# Side-chain changes in a nanobody against a bacterial cupin

The binder covers a largely acidic surface of a cupin from an Acholeplasmataceae bacterium. Loops form most of this patch, with aromatic and aliphatic side chains lying among the carboxylates. All structures and outcomes described here come from computational prediction of the interface rather than from measurement.

Target sequence: MIENIYQDIKHLVEEEVVDEIFSSEIVKISRISSTNQTTDWFDEKWKEVAILLEGEAIIEFLDRKVEMIKGDIIKIKPHEVHRVINTSPKGLWLAIYFKDK

Starting nanobody (VHH): QVQLQESGGGLVQPGGSLRLSCAASGRTFSTIAMGWFRQAPGKGREFVASIEWSDGDTDYTDSVKGRFTISRDNAKNTMYLQMNNLKPEDTATYYCARYFYNEKTRRFVVDTHWGQGTQVTVSS

Modelled complex:
């Protein structure tokens, strides 16, 4: 169980590491750690609020890109297809997923 | 690899109906869902509807709820979109897409190898 978001961070070369902080039927909270990798294209049913705690990245949508630096917050609607282009050697995210009822 | 072929588009009056088809061929064993996206001139590509392949669970963007119905025929590896009460704002090129599950990231992944799509034009 993660009790400090900055402790015991693991990094993989090929893919982001997703660590569960909390999970219920209506809310999920994850810590996501990264290296200089580009993710697959995601399509999530749940709303997402993602906070970049360390590093730099670009969130690419089908029609736009959003540059993010440490401390930036992004809100992603359900079914907003996107991928993450991680542009720093290491990155750390807090992701909160929740249902709109 | 999976190949997707869209068909069924056309020109229709407001209030009319069309049924789109998406035939899948090739290696389909990793597909867990399929969906429809659309792109109107000068706009980005947006989600319309999806259907889970195993249990038939569906989802729709708000603007089409109650008018569009997504369905599947597993025997034909074909997905359909029944579009009723069409409006001019539904005018777009419609694309189908498949979804797979990345077990390492536990994420729902859409394959963005888009085809040519099928044109739907709603005009009075």
């Amino acid at each position: 169980m993660i009790e400090n978001i900055y402790q015991d961070i693991k990094h993989l070369v090929e893919e982001e590491v997703v660590d569960e902080i909390f999970s219920s039927e209506i809310v999920k909270i994850s810590r996501i750690s990264s290296t200089n990798q580009t993710t697959d294209w995601f399509d999530e049913k749940w709303k997402e609020v993602a906070i970049l705690l360390e590093g730099e990245a670009i969130i690419e949508f089908l029609d736009r890109k959003v540059e993010m630096i440490k401390g930036d917050i992004i809100k992603i609607k359900p079914h907003e297809v996107h991928r993450v282009i991680n542009t720093s050697p290491k990155g750390l995210w807090l992701a909160i997923y929740f249902k709109d009822k | 690899q999976v190949q997707l072929q869209e068909s069924g588009g056309g020109l229709v009056q407001p209030g009319g109906s069309l049924r789109l088809s998406c035939a899948a061929s090739g290696r389909t064993f990793s597909t867990i869902a399929m969906g429809w996206f659309r792109q109107a001139p000068g706009k980005g590509r947006e989600f319309v509807a999806s259907i889970e392949w195993s249990d038939g669970d569906t989802d729709y963007t708000d603007s089409v709820k109650g008018r569009f119905t997504i369905s599947r025929d597993n025997a034909k590896n074909t997905m359909y979109l029944q579009m009723n009460n069409l409006k001019p704002e539904d005018t777009a090129t419609y694309y189908c897409a498949r979804y797979f599950y990345n077990e390492k990231t536990r994420r729902f992944v859409v394959d963005t190898h888009w085809g040519q799509g099928t044109q739907v034009t709603v005009s009075s």

Numbering is sequential along each chain rather than by an antibody scheme, and residues belong to the binder unless marked as the target's. Initially, the CDR3 loop runs along target residues D40 to E44, CDR2 meets target K45 and H79, and the framework rests on target L62, H79 and V81. Each trial modifies the reference, meaning the best design so far, and is compared with it.

## Trial 1

D59->I with Y99->N is predicted to be a large regression from the reference. In CDR2, I59 still touches target H79 but cannot make the aspartate's hydrogen bond, while N99 in CDR3 preserves the tyrosine's bond to target D43. Elsewhere, D57 loses its salt bridge to target K45, and F108 gains contact with target E44. The missing histidine bond is a plausible cause, although the two changes are not separated.

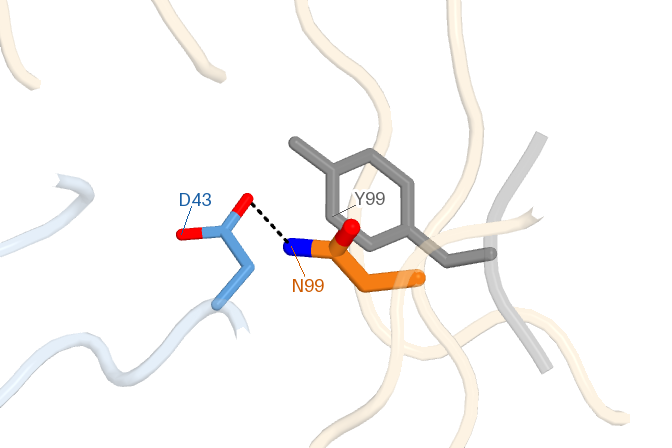
Y99->N beside target D43, with the old side chain gray, the new one orange and target residues blue. Throughout, dashed lines are the polar contacts of just the one model drawn; the description keeps to bonds found in a majority of the models.

## Trial 2

Combining E52->F and Y99->Q makes the modelled nanobody bind worse. E52 in CDR2 forms a salt bridge with target K45, whereas the uncharged phenylalanine finds no lasting partner. Q99 keeps a hydrogen bond to target D43 without the ring's packing. Either loss may contribute, and new contacts between F108 and target E44 do not compensate.

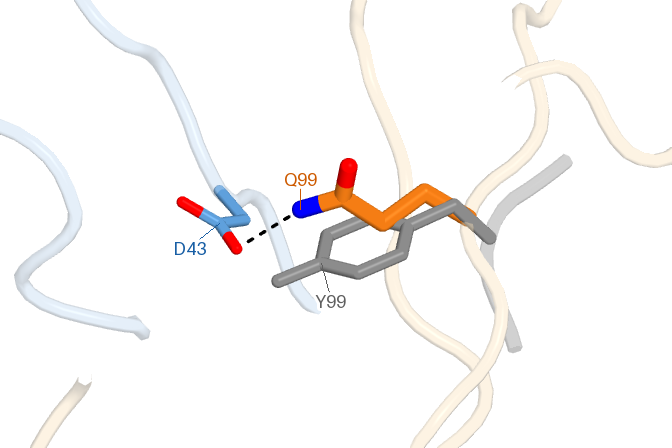
Y99->Q next to target D43.

## Trial 3

If tested, T58->A is expected to come out about level with the reference. Neither side chain at this CDR2 position makes persistent contact with the target, which probably explains why the threonine is dispensable despite lying between two interface residues.

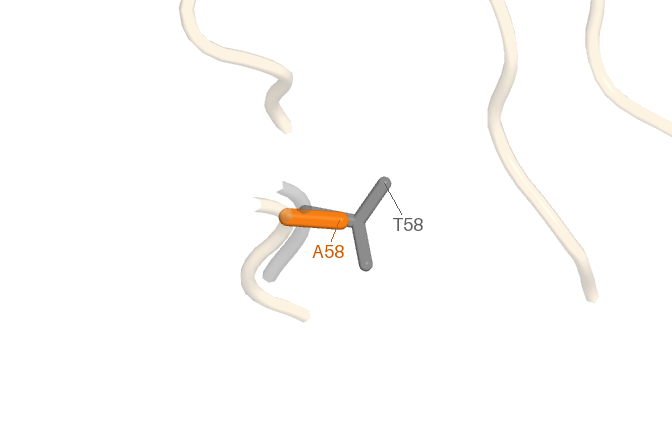
T58->A, with no target residue near enough to draw.

## Trial 4

The variant with T105->R and T112->Y is predicted to bind less strongly. In CDR3, T105 only grazes the target, while R105 forms a salt bridge with target E16. Y112 stays against target W41 but loses the threonine's hydrogen bond. The bulky ring may suit that site poorly, though the arginine cannot be excluded as the cause.

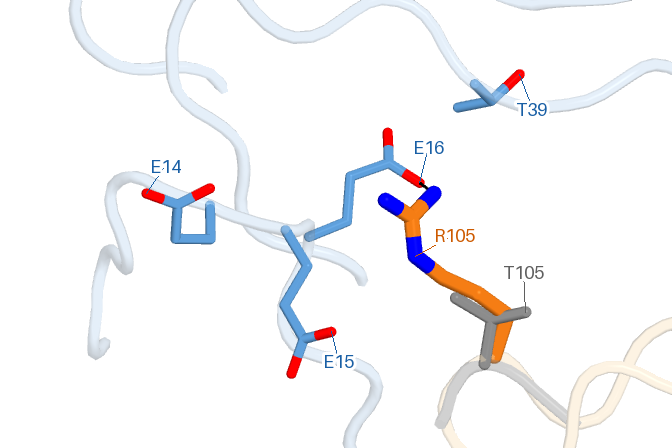
T105->R among target E14, E15, E16 and T39.

## Trial 5

Against the reference, the computed binding of R107->S is judged about equivalent. The serine in CDR3 retains contact with target F42 but gives up the arginine's packing and salt bridge with target E44. That charge pair seems to add little in this design, perhaps because pairing charges also costs them favorable contact with water.

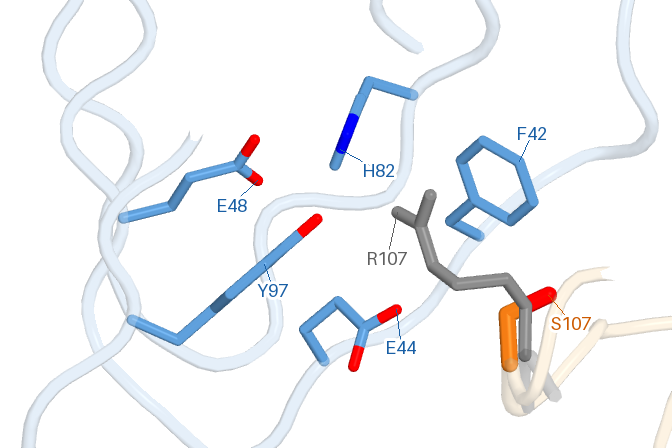
R107->S with target F42, E44, E48, H82 and Y97.

## Trial 6

For N102->E with T112->S, the prediction is essentially no change from the reference. N102 in CDR3 hydrogen-bonds to target E15 and D40; glutamate instead puts a negative charge near both. S112 loses the hydrogen bond to target W41 and only brushes it. A new salt bridge from R107 to target E16 may offset these apparent costs.

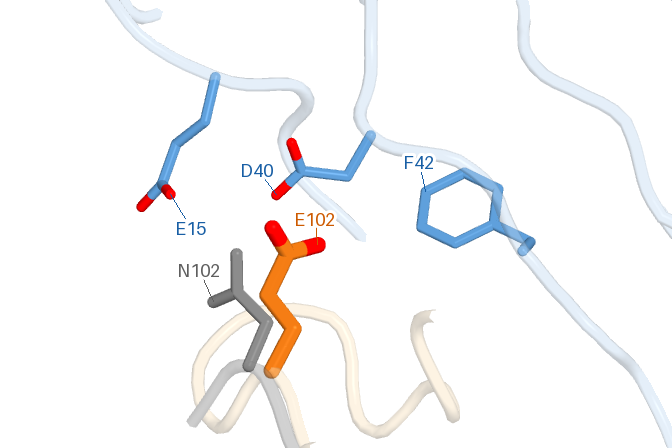
N102->E near target E15, D40 and F42.

## Trial 7

Together, Y99->N and N102->D leave predicted binding about the same. N99 maintains the hydrogen bond and packing with target D43, while D102 trades its hydrogen bonds for a like-charge approach to target D40. R107 gains a salt bridge to target E16, and D57 loses its bridge to target K45. Tolerance of N99 here points toward D59->I as the main liability in trial 1.

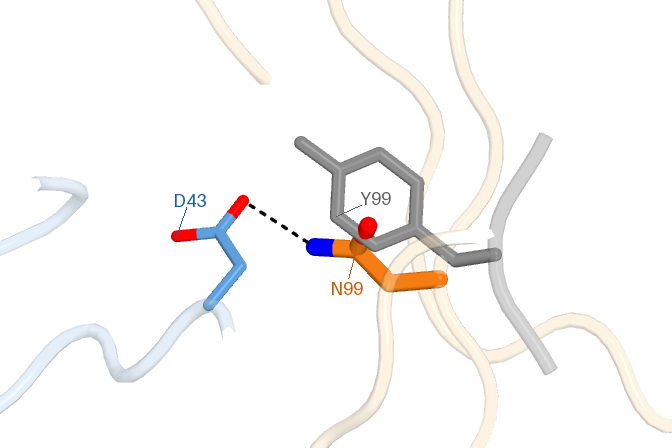
Y99->N alongside target D43.

## Trial 8

According to the model, F108->N should finish roughly level with the reference. F108 in CDR3 forms a backbone-to-backbone hydrogen bond with target D43, whereas N108 only skims target W41, F42 and D43. The contacts do not explain why this loss is tolerated.

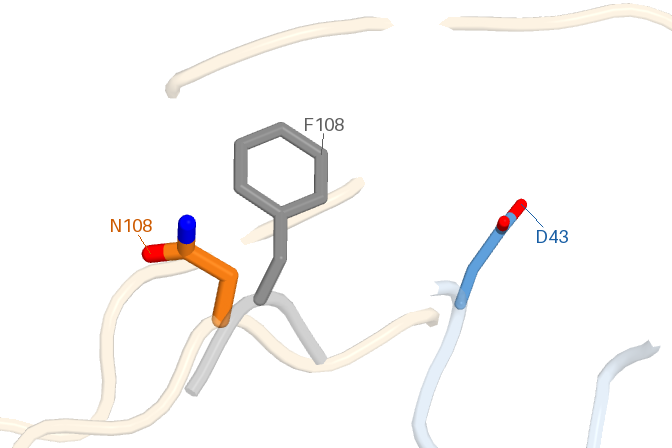
F108->N beside target D43.

## Trial 9

The variant carrying K104->R and T105->I is predicted to bind more strongly. R104 keeps the lysine's packing against target E15 and adds a salt bridge to it. I105 settles against target V18 and F42, where threonine offers only glancing contact nearby. Both CDR3 changes suit their surroundings, one charged and one nonpolar, so neither takes sole credit. Both enter the reference.

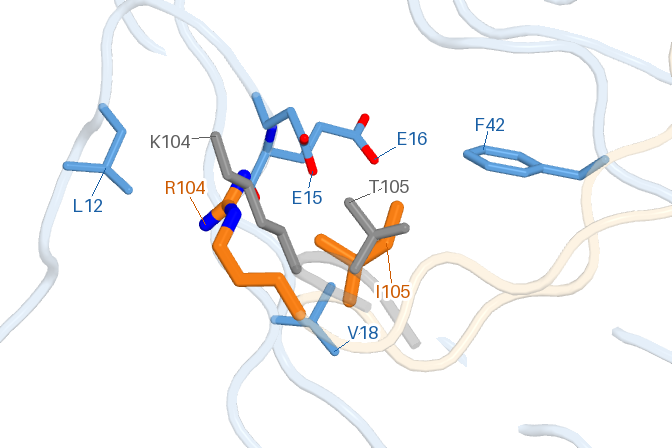
T105->I and K104->R with target L12, E15, E16, V18 and F42.

## Trial 10

Compared with the new reference, V110->L is judged worse in computed binding. Leucine preserves this CDR3 position's backbone hydrogen bond with target W41 and its contact with target V81, but no longer packs against the tryptophan. The compact, beta-branched valine apparently fits this space better.

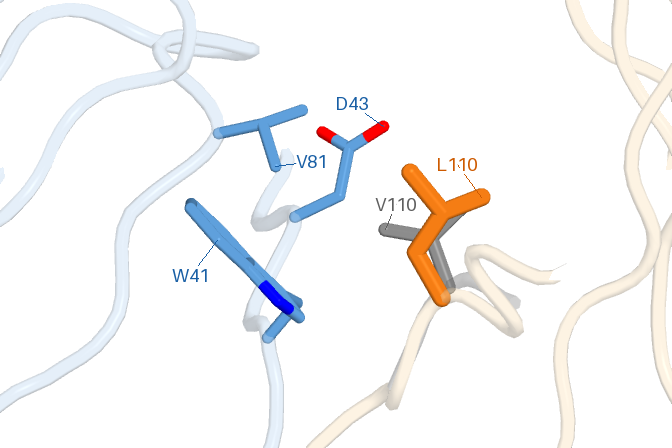
V110->L among target W41, D43 and V81.

## Trial 11

D59->T is a large predicted regression from the reference. Threonine remains against target H79, but the hydrogen bond disappears. Because this change is made alone, it supports a specific role for the aspartate's carboxylate, which a short, neutral hydroxyl side chain does not seem able to fill.

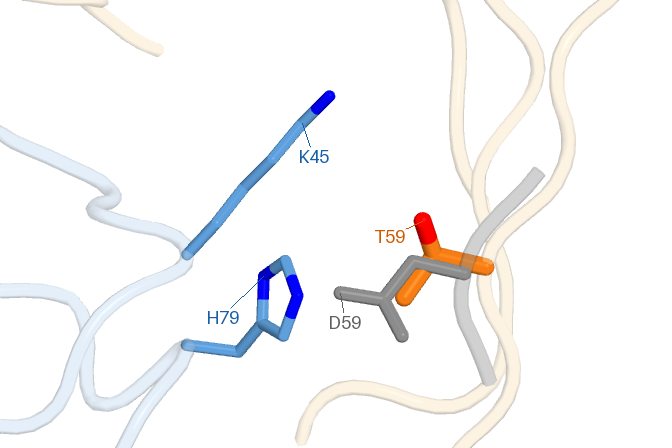
D59->T near target K45 and H79.

## Trial 12

With R104->L and F108->M, the modelled nanobody binds much as before. L104 lies against target E15 without a salt bridge, and M108 loses the backbone hydrogen bonds to target D43 and E44. No new contact accounts for the tolerance, which hints that a positive charge at position 104 is not essential.

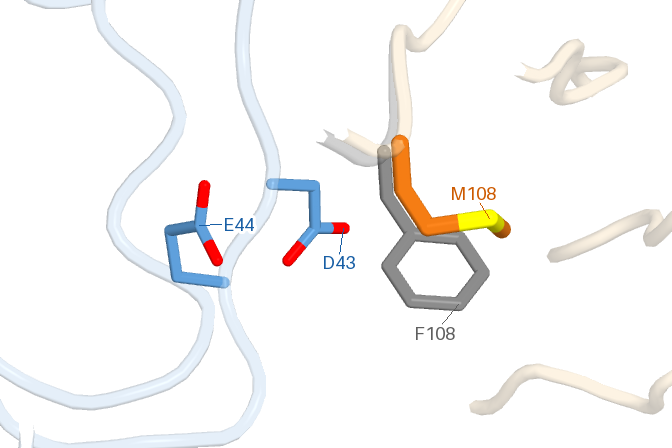
F108->M beside target D43 and E44.

## Trial 13

If tested, D59->N with V109->F is expected to fall far behind the reference. Asparagine resembles aspartate in shape, yet also loses the hydrogen bond to target H79. In CDR3, F109 adds target W41 to the valine's contacts with target D40 and F42, while I105 loses its contact with target F42. The missing bond, crowding by the ring, or both could be responsible.

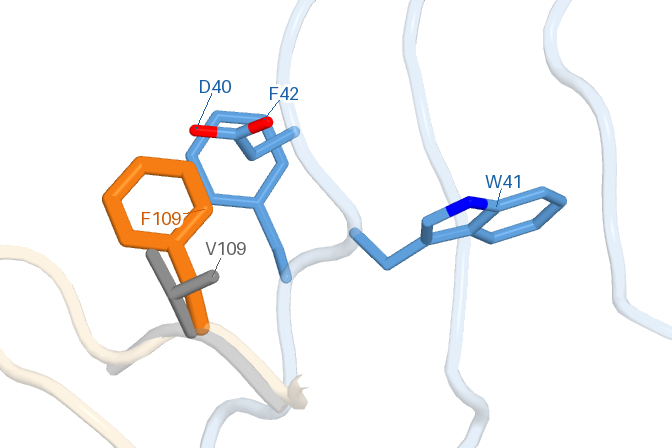
V109->F against target D40, W41 and F42.

## Trial 14

The F108->W variant is predicted to bind more strongly. Tryptophan retains the backbone hydrogen bonds to target D43 and E44 and adds packing against the latter. Neighboring R107 gains a salt bridge to target E48 and contact with target Y97, suggesting that the larger ring helps seat this stretch of CDR3. W108 is carried forward.

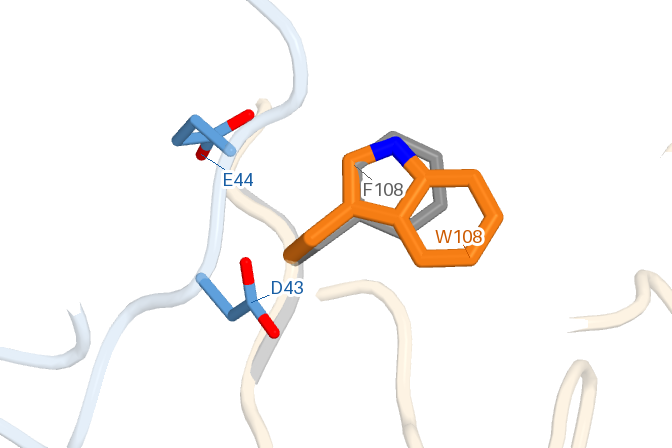
F108->W next to target D43 and E44.

## Trial 15

Set against this reference, N102->R with V110->N has worse computed binding. R102 forms salt bridges with target E15 and D40, and N110 adds a hydrogen bond to target D43. However, target W41 loses both the valine's packing and its bond to T112, and D59 no longer packs against target H79. As with V110->L, uncovering the tryptophan may be costly, here despite added polar contacts.

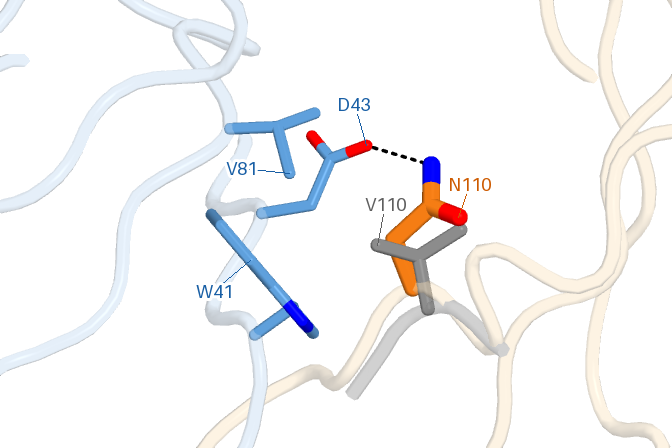
V110->N with target W41, D43 and V81.

## Trial 16

Y99->V with R107->K gives a large regression in predicted binding. In the reference, Y99 hydrogen-bonds to target D43, and R107 engages target F42, E44, E48 and Y97. The variant cannot be placed reliably on the target, so its contacts are unknown. Valine lacks a polar side chain and lysine lacks the broad guanidinium group, but either explanation is conjecture.

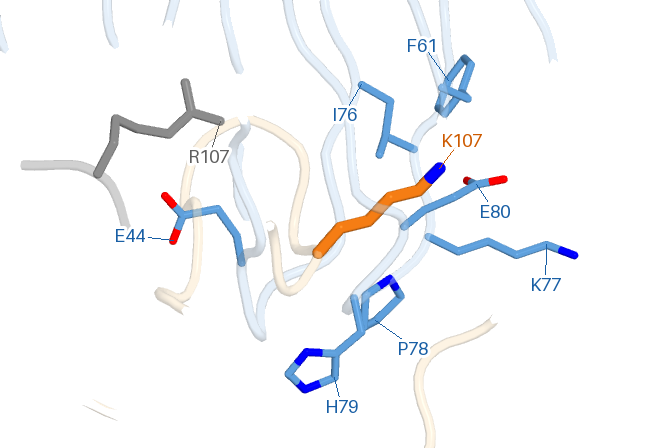
R107->K overlaid on the reference pose, with target E44, F61 and I76 to E80.

## Trial 17

Pairing Y99->F with W108->F makes predicted binding far worse. Without the hydroxyl, F99 touches target D43 but cannot hydrogen-bond to it. F108 undoes the earlier gain, giving up packing on target E44. Hydrogen bonds from R104 to the target E16 backbone and from T112 to target W41 also vanish. Both changes plausibly contribute.

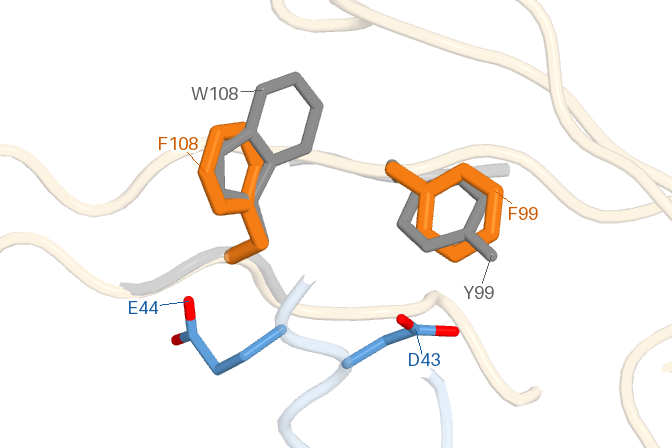
W108->F and Y99->F beside target D43 and E44.

## Trial 18

D59->A should, by prediction, come out behind the reference. Alanine touches target H79 but, like every other replacement here, lacks the hydrogen bond. W108 gains packing on target K45 while losing its backbone bond to target E44; the D57 bridge to target K45 and R107 packing on target Y97 also go. The aspartate again appears hard to replace.

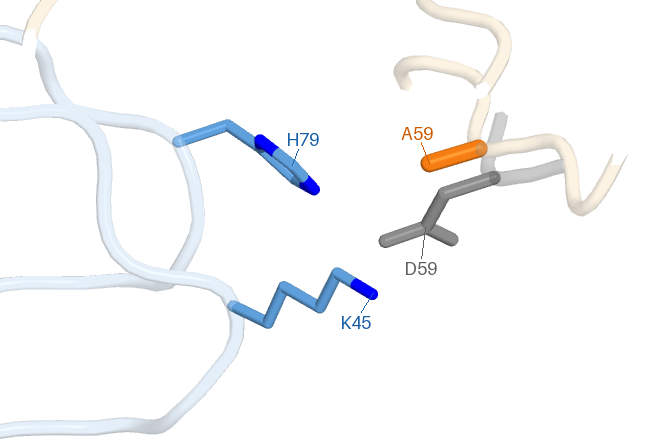
D59->A with target K45 and H79.

## Trial 19

The variant with F29->D and I32->K is predicted to bind more strongly. Both changes replace hydrophobic CDR1 residues with charged ones, and neither position holds a stable contact with the target before or after. Direct contacts therefore do not explain the gain, although an effect on loop conformation is possible. Both changes are kept.

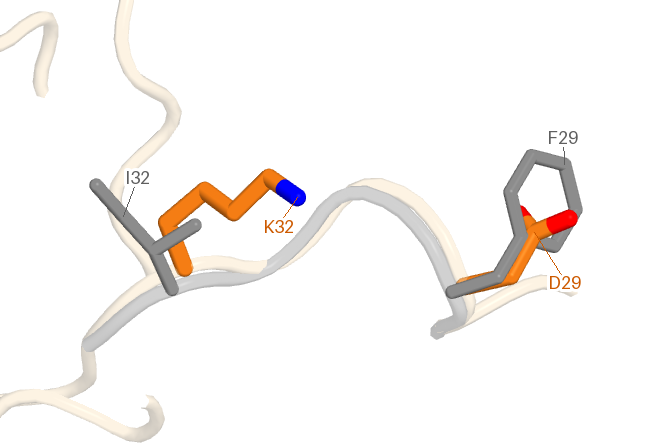
F29->D and I32->K, with no target residue close enough to show.

## Final design and the target's preferences

The best design overall comes from trial 19 and carries F29->D, I32->K, K104->R, T105->I and F108->W. Its predicted binding is far better than that of the starting nanobody, and its interface is modelled with confidence.

Final sequence: QVQLQESGGGLVQPGGSLRLSCAASGRTDSTKAMGWFRQAPGKGREFVASIEWSDGDTDYTDSVKGRFTISRDNAKNTMYLQMNNLKPEDTATYYCARYFYNERIRRWVVDTHWGQGTQVTVSS

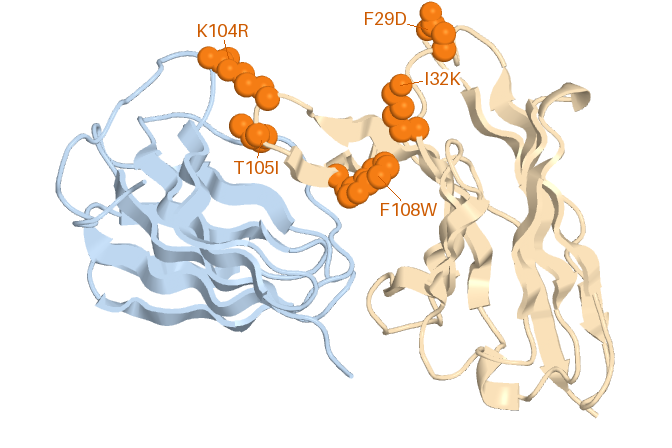
The final complex, with the target pale blue, the binder pale orange and side chains that differ from the start as orange spheres.

The predictions favor a CDR3 that pairs its backbone with target W41 to E44 and surrounds that segment with fitted side chains: tryptophan at 108, compact valines at 109 and 110, and nonpolar I105 against target V18 and F42. R104, R106 and R107 complement the target's glutamates, though individual salt bridges can be dispensable. Framework residues F37, F47 and W114 cover target V81, H79 and L62, respectively.

The clearest polar preference is aspartate at 59, hydrogen-bonded to target H79. Paired changes also suggest keeping a hydrogen-bond donor at 99 for target D43, an acid at 52 for target K45, and the charged CDR1 pair. The predictions argue against replacing D59, putting a nonpolar residue at 99, or sacrificing V110's packing on target W41, even in exchange for extra polar contacts.